# Nanobody designs against a MADF domain-containing protein

Target, a MADF domain-containing protein from ants (Formicidae): MFYKEDEDGNLLDDISESKELDKEIISIVRANRFLYNKNEKLYSNTQMKRLAWTTIGENLSKKKTGVEVEHRFAQLRQRFVKERKKVIQSQGRSGAGASHQIYTPQWDLYNDLMFLADTIKHRK

Starting nanobody (numbered sequentially, not by an antibody scheme): QVQLQESGGGLVQAGGSLRLSCAVSGITFSDAGVYWYRQAPGKQRELVAIILVKDFANYADSAKGRFTISRDNTKNTVYLQMDNLKPEDTAVYYCNAGGVYGSYWGQGTQVTVSS

Folding the sequences together gives this model.
């Protein structure tokens, strides 16, 4: 997978422009289920998905390649999976009626990515 | 039930133009992406053009610069305008709709481009 770094190797996702761009990507992917939902017949259609990622990149407020957009969404999904796991694990504890025993994600994009929750297998 | 009906195919001379239509019913039209494919005799079905949910459009390399996909929400119809047609564009053209309602296909419309 390809990703974008500055001259020092830092990911560009820490700036305000990157956060707004991430919200644009998330909104478009959410509307086009075959990009994330394995139950969609087009999910395994490599040509269609490549063209769709390219199309998203061309329509962002700051243009990106399809490879860059797909890679960035994969990073967002990975972080969501980790945050979601913390939430689920905190909910399974006996006595969780105390107000602060449930993990609350501090990541601004967590709720924007909740449409992925049903696509994630919870193991072990 | 979800239905797709292609129309607008026919016989045209090389260099000519056709406009294909894909009428969609049985779903909320704005919630569906629509995709044009084509299949020539003896070949596999290939992607031609897409219009995603939120109306972002793009094209396979063979169609770029010559074909234009568009959507008319008042008629629940997607169009494929095909200009500067070539004999290699001869195929059955299919529309496919996907999104929250699954994936659906039309029966196809024949396009024949004579040299």

All structures and effects on binding were computed predictions, not measurements.

Design 1. V100R replaced the binder's CDR3 Val100, which rested against target Arg33. Predicted affinity for the target worsened, and the parent sequence was kept. The arginine only grazed target Ala31 and Arg33, so it probably gave up useful packing while bringing like charges together.

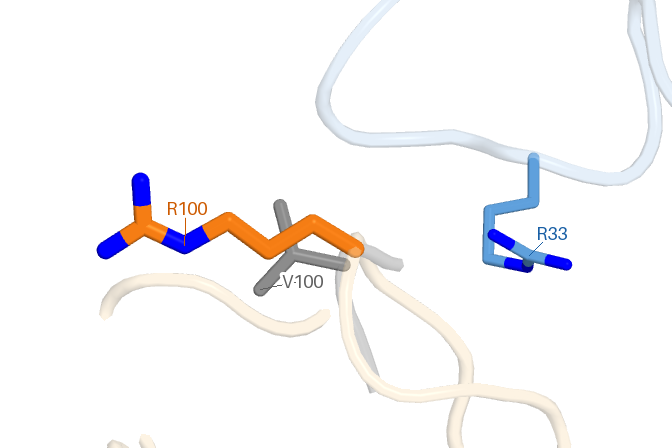
V100R near target Arg33, with the old binder laid onto the new pose (old side chain gray, new one orange, target residues blue). The close-ups each come from a single predicted structure, whose polar contacts are dashed; the discussion ignores those that don't recur across predictions.

Design 2. G99K and S103D changed CDR3, where Gly99 skimmed target Glu40 and Ser103 lay against target Lys41. Upon mutation, the complex was predicted to form less readily. Asp103 made a salt bridge with target Lys41, and Lys99 a backbone hydrogen bond to target Arg33, which now packed against binder Tyr101 instead of Val100. The charge pair apparently did not make up for the other changes in the loop.

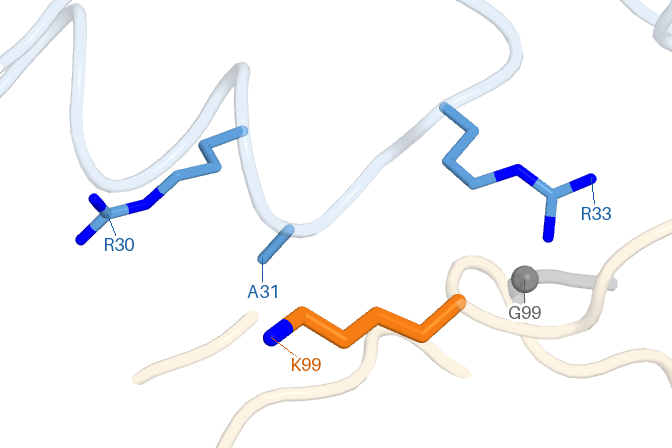
G99K with target Arg30, Ala31 and Arg33.

Design 3. L52F and Y59K altered CDR2, where Leu52 contacted target Asn32, Phe34 and Thr55, and Tyr59 brushed target Leu51. The variant was expected to bind far more weakly than the parent sequence. It could not be placed reliably on the target. An aromatic ring may fit poorly in the leucine's space, but either mutation could have been responsible.

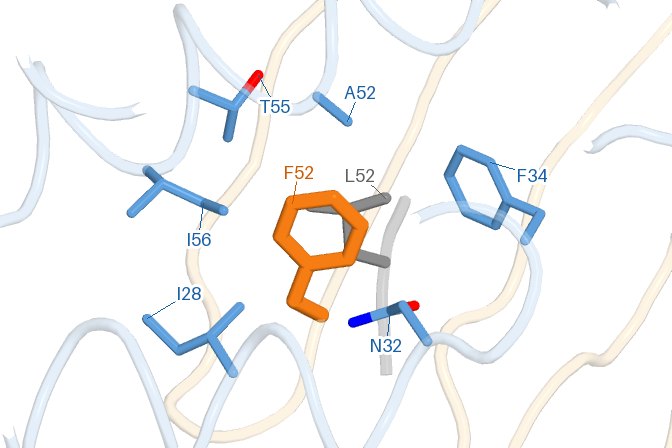
L52F among target Asn32, Phe34, Ala52 and Thr55.

Design 4. V34M changed a CDR1 valine with no stable target contact, and F56P removed a CDR2 ring lying against target Ile28 and Asn59. The binder was now predicted to bind far less readily. Its placement was too uncertain for contacts to explain the loss or to separate the mutations.

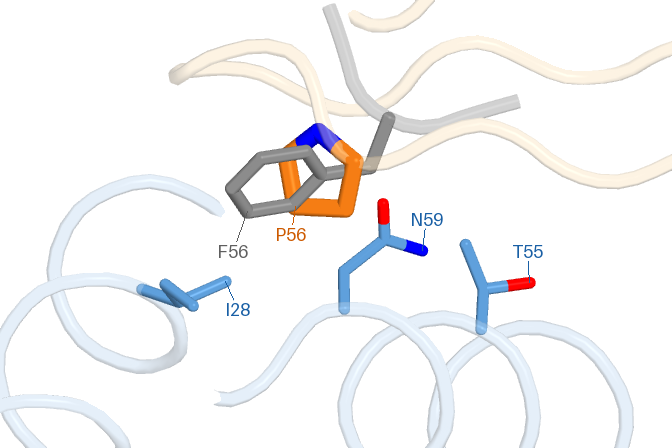
F56P with target Ile28, Thr55 and Asn59.

Design 5. F56Y added a hydroxyl to the binder ring that met target Ile28 and Asn59, while G99L replaced the glycine near target Glu40. The pair was a downgrade to predicted binding. Tyr56 kept the packing and hydrogen-bonded to the backbone of target Asn59, but Leu99 hardly reached target Ala31 and Arg33. Binder Tyr35 lost its packing with target Leu42, as did Val100 with target Arg33, perhaps outweighing new contacts elsewhere.

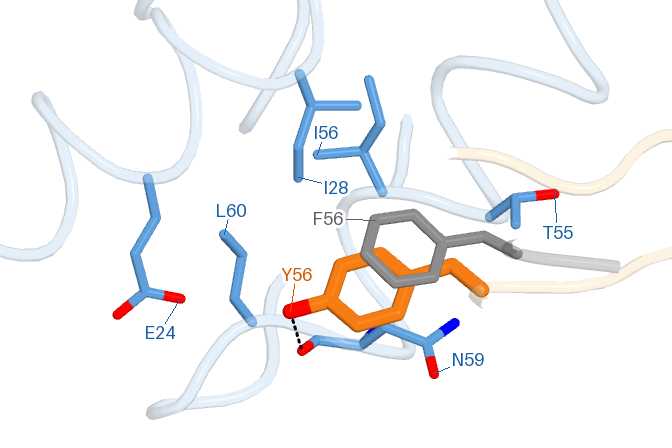
F56Y among target Ile28, Thr55, Asn59 and Leu60.

Design 6. V53Y and N58S both lay in CDR2. Val53 sat against target Ala31 and Asn32, with a backbone hydrogen bond to the latter; Asn58 lay against target Leu51 and Thr55 and hydrogen-bonded to Thr55 and Glu58. Carrying both mutations, the binder was predicted to attach far less firmly. No dependable pose emerged. Tyrosine's bulk and serine's shorter reach were both plausible causes.

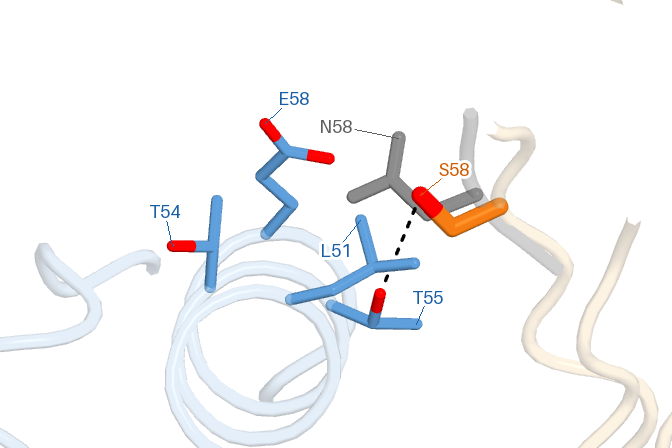
N58S with target Leu51, Thr54, Thr55 and Glu58.

Design 7. L52M and N58H replaced the binder leucine beside target Asn32, Phe34 and Thr55 and the asparagine bonded to target Thr55 and Glu58. Computed affinity worsened sharply. The binding geometry was unresolved, though flexible methionine or bulkier histidine may have disturbed a close fit around target Thr55.

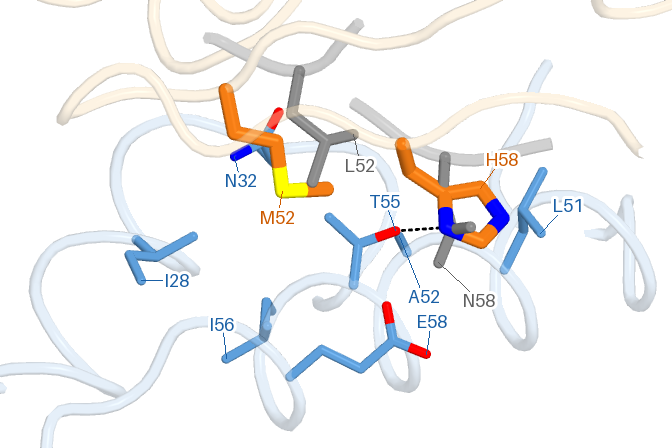
L52M and N58H with target Asn32, Leu51, Thr55 and Glu58.

Design 8. I50L moved the branch of a CDR2 side chain touching target Met48, Leu51 and Ala52, and N58A removed the amide bonded to target Thr55 and Glu58. With these mutations, the modelled complex formed far less readily. There was no trustworthy pose to inspect, but alanine's side chain cannot make hydrogen bonds, which offered one explanation.

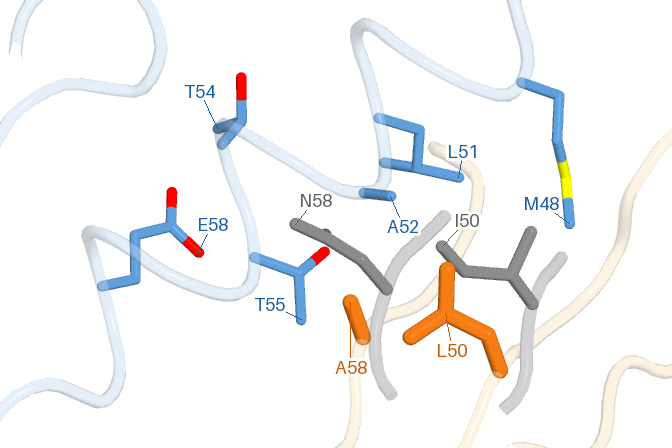
N58A and I50L with target Met48, Leu51, Ala52, Thr55 and Glu58.

Design 9. N58A, again removing the amide facing target Thr55 and Glu58, was paired with S103N, at the serine beside target Lys41. This variant was expected to bind much more weakly than the parent sequence. Its position on the target was uncertain. Every design lacking Asn58 had fared badly, suggesting that the residue mattered, although it was never changed alone.

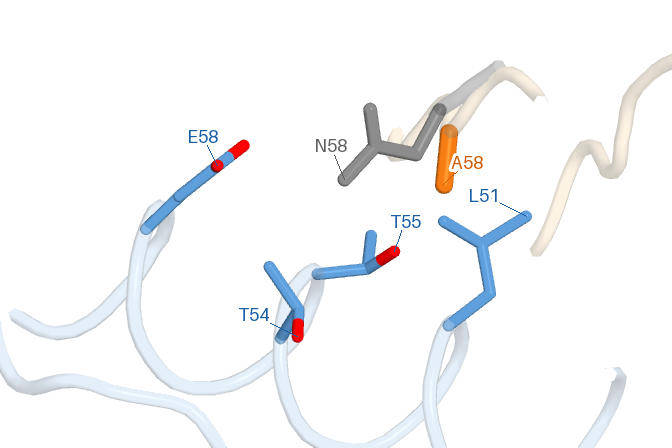
N58A near target Leu51, Thr55 and Glu58, with the variant laid onto the earlier design's pose.

Design 10. I50M and V53W replaced binder Ile50, against target Met48, Leu51 and Ala52, and Val53, against target Ala31 and Asn32. As modelled, the binder now bound far less readily. No reliable arrangement was found. As in design 6, a large aromatic at position 53 may have crowded the target, though the methionine could also have contributed.

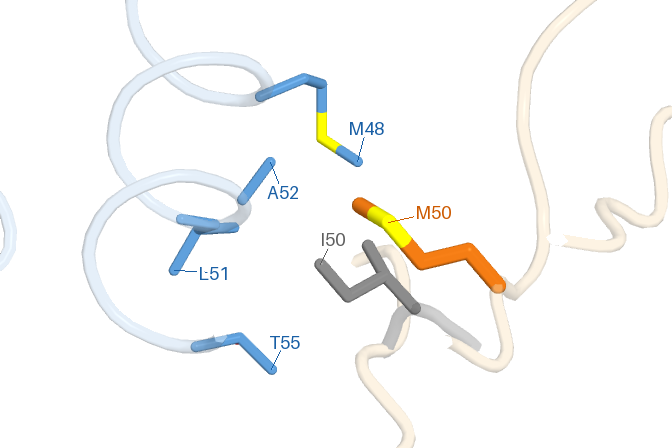
I50M with target Met48, Leu51, Ala52 and Thr55.

Design 11. A57T changed a CDR2 alanine that grazed target Thr55, and V100E changed the valine resting on target Arg33. Together they downgraded predicted binding, so the starting nanobody remained the parent sequence. Thr57 still only grazed Thr55, and Glu100 made only marginal contact with target Arg30 and Arg33. Packing seemed to have been lost without a salt bridge in return.

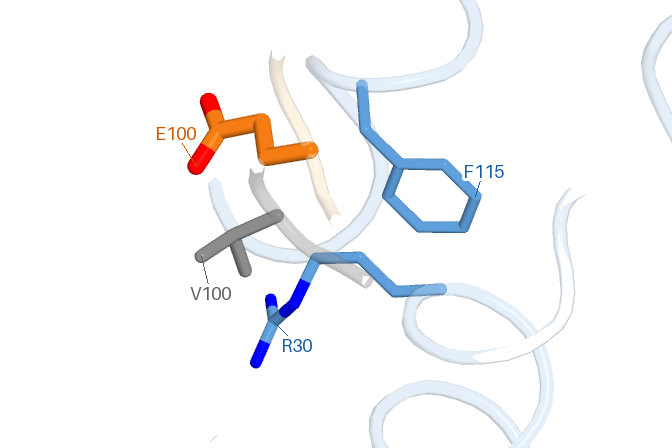
V100E with target Arg30 and Phe115, the old binder laid onto the new pose.

Design 12. G102E gave a side chain to a CDR3 glycine that lightly touched target Glu40. Carrying it, the binder was predicted to attach about as firmly, and the mutation was not kept. Glu102 lay against target Lys41 and Leu42 and hydrogen-bonded to their backbone. That gain may have been offset by repulsion from target Glu40 and by lost packing at binder Leu47 and Val100.

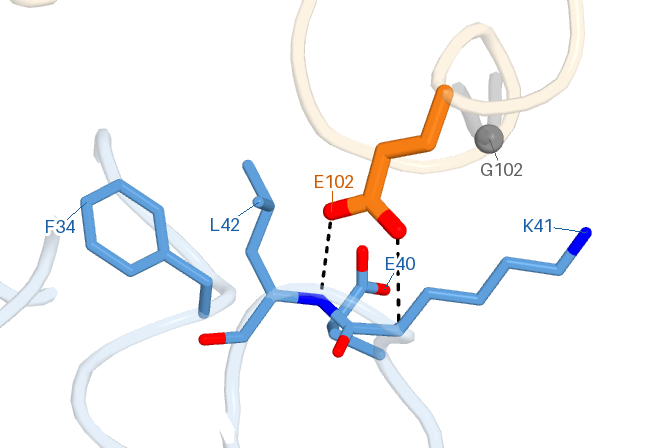
G102E with target Phe34, Glu40, Lys41 and Leu42, the old binder laid onto the new pose.

Design 13. F56P and A57T replaced the binder ring against target Ile28 and Asn59 and the alanine near target Thr55. Predicted affinity improved, and this became the parent sequence. Pro56 retained the ring's partners, Thr57 brushed target Thr55 and Asn59, and binder Lys54 gained packing against target Ala31. Proline may have steadied CDR2, but neither mutation was tried alone. Both had appeared in poorer designs, which pointed to V34M and V100E, or those particular combinations, as the earlier problems.

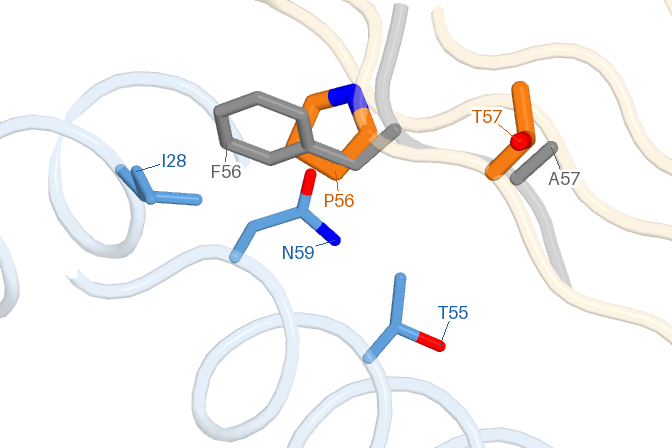
F56P and A57T with target Ile28, Thr55 and Asn59.

Design 14. K54G removed a CDR2 lysine that hydrogen-bonded to target Ser27 and lay against Ala31; V100R replaced a valine that by now only skimmed target Arg33 and Glu40. Upon these mutations, the complex was predicted to form more readily, and both entered the parent sequence. Neither new residue held a stable target contact, so contacts did not explain the gain. Glycine may have relaxed the CDR2 turn, and Val100 had less packing to lose than in design 1.

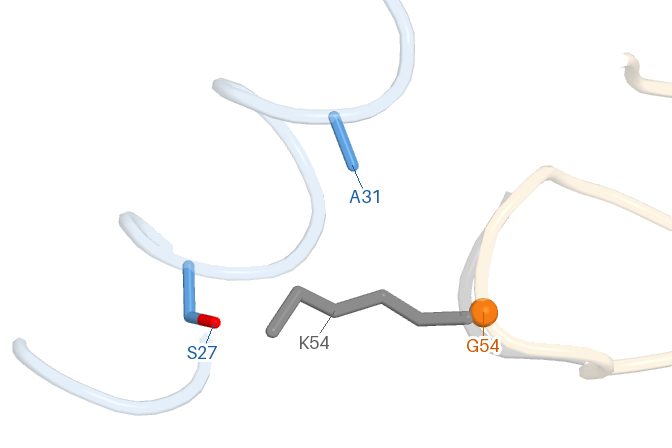
K54G with target Ser27 and Ala31.

Design 15. G33Q replaced a CDR1 glycine that had no consistent contact with the target. The variant was expected to bind more tightly, and it became the parent sequence. Gln33 hydrogen-bonded to target Asn32 and rested against Phe34, probably suiting this site by offering both a polar tip and a nonpolar stem. The pose also shifted: Thr57 gained a backbone hydrogen bond to target Asn59, Asn58 packed against target Glu58, and Arg100 bonded backbone to backbone with target Lys41. Binder Tyr35 lost its packing with target Leu42, and Leu47 and Ile50 lost theirs with target Met48.

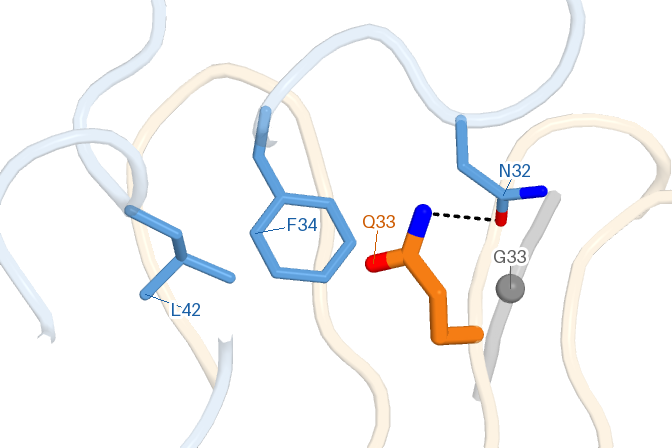
G33Q with target Asn32, Phe34 and Leu42.

Design 16. T57S removed a methyl group from binder Thr57, which made a backbone hydrogen bond to target Asn59. With serine, the binder was predicted to attach with about equal firmness, and threonine was kept. The bond persisted, consistent with an interaction that did not need the methyl.

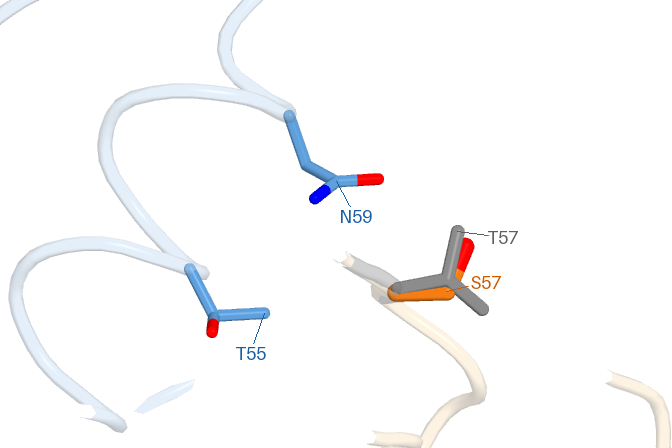
T57S with target Thr55 and Asn59.

The best overall was design 15, which carried G33Q, K54G, F56P, A57T and V100R. It had a confidently modelled interface and was predicted to bind far better than the starting nanobody.

Final sequence: QVQLQESGGGLVQAGGSLRLSCAVSGITFSDAQVYWYRQAPGKQRELVAIILVGDPTNYADSAKGRFTISRDNTKNTVYLQMDNLKPEDTAVYYCNAGGRYGSYWGQGTQVTVSS

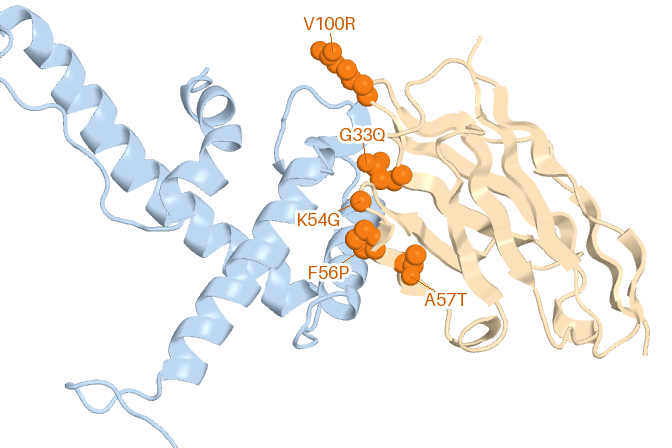
The final complex, with the target pale blue, the binder pale orange and side chains that differ from the start as orange spheres.

The predictions favored a binder that laid CDR2 across the target's helical surface, using modestly sized nonpolar side chains. Ile50 met target Leu51 and Thr55, Leu52 met target Ala52 and Thr55, Val53 met target Ala31 and Asn32, and Pro56 met target Ile28 and Asn59. Binder Tyr35 and Leu47 extended this packing around target Leu51.

Amides were favored at binder position 58, against target Thr55 and Glu58, and at position 33, against target Asn32 and Phe34. G33Q was the only mutation shown to improve predicted binding alone. Position 57 accepted threonine or serine. Binder residues 53, 57 and 100 supplied backbone hydrogen bonds, so loop shape probably mattered alongside side-chain chemistry.

The predictions disfavored designs that replaced Ile50, Leu52 or Asn58, put a large aromatic at 53, or put methionine at 34, although all of that evidence came from paired mutations. Adding charge to CDR3 gave no predicted gain in itself, even with a salt bridge, and Arg100 was carried forward only alongside an altered CDR2.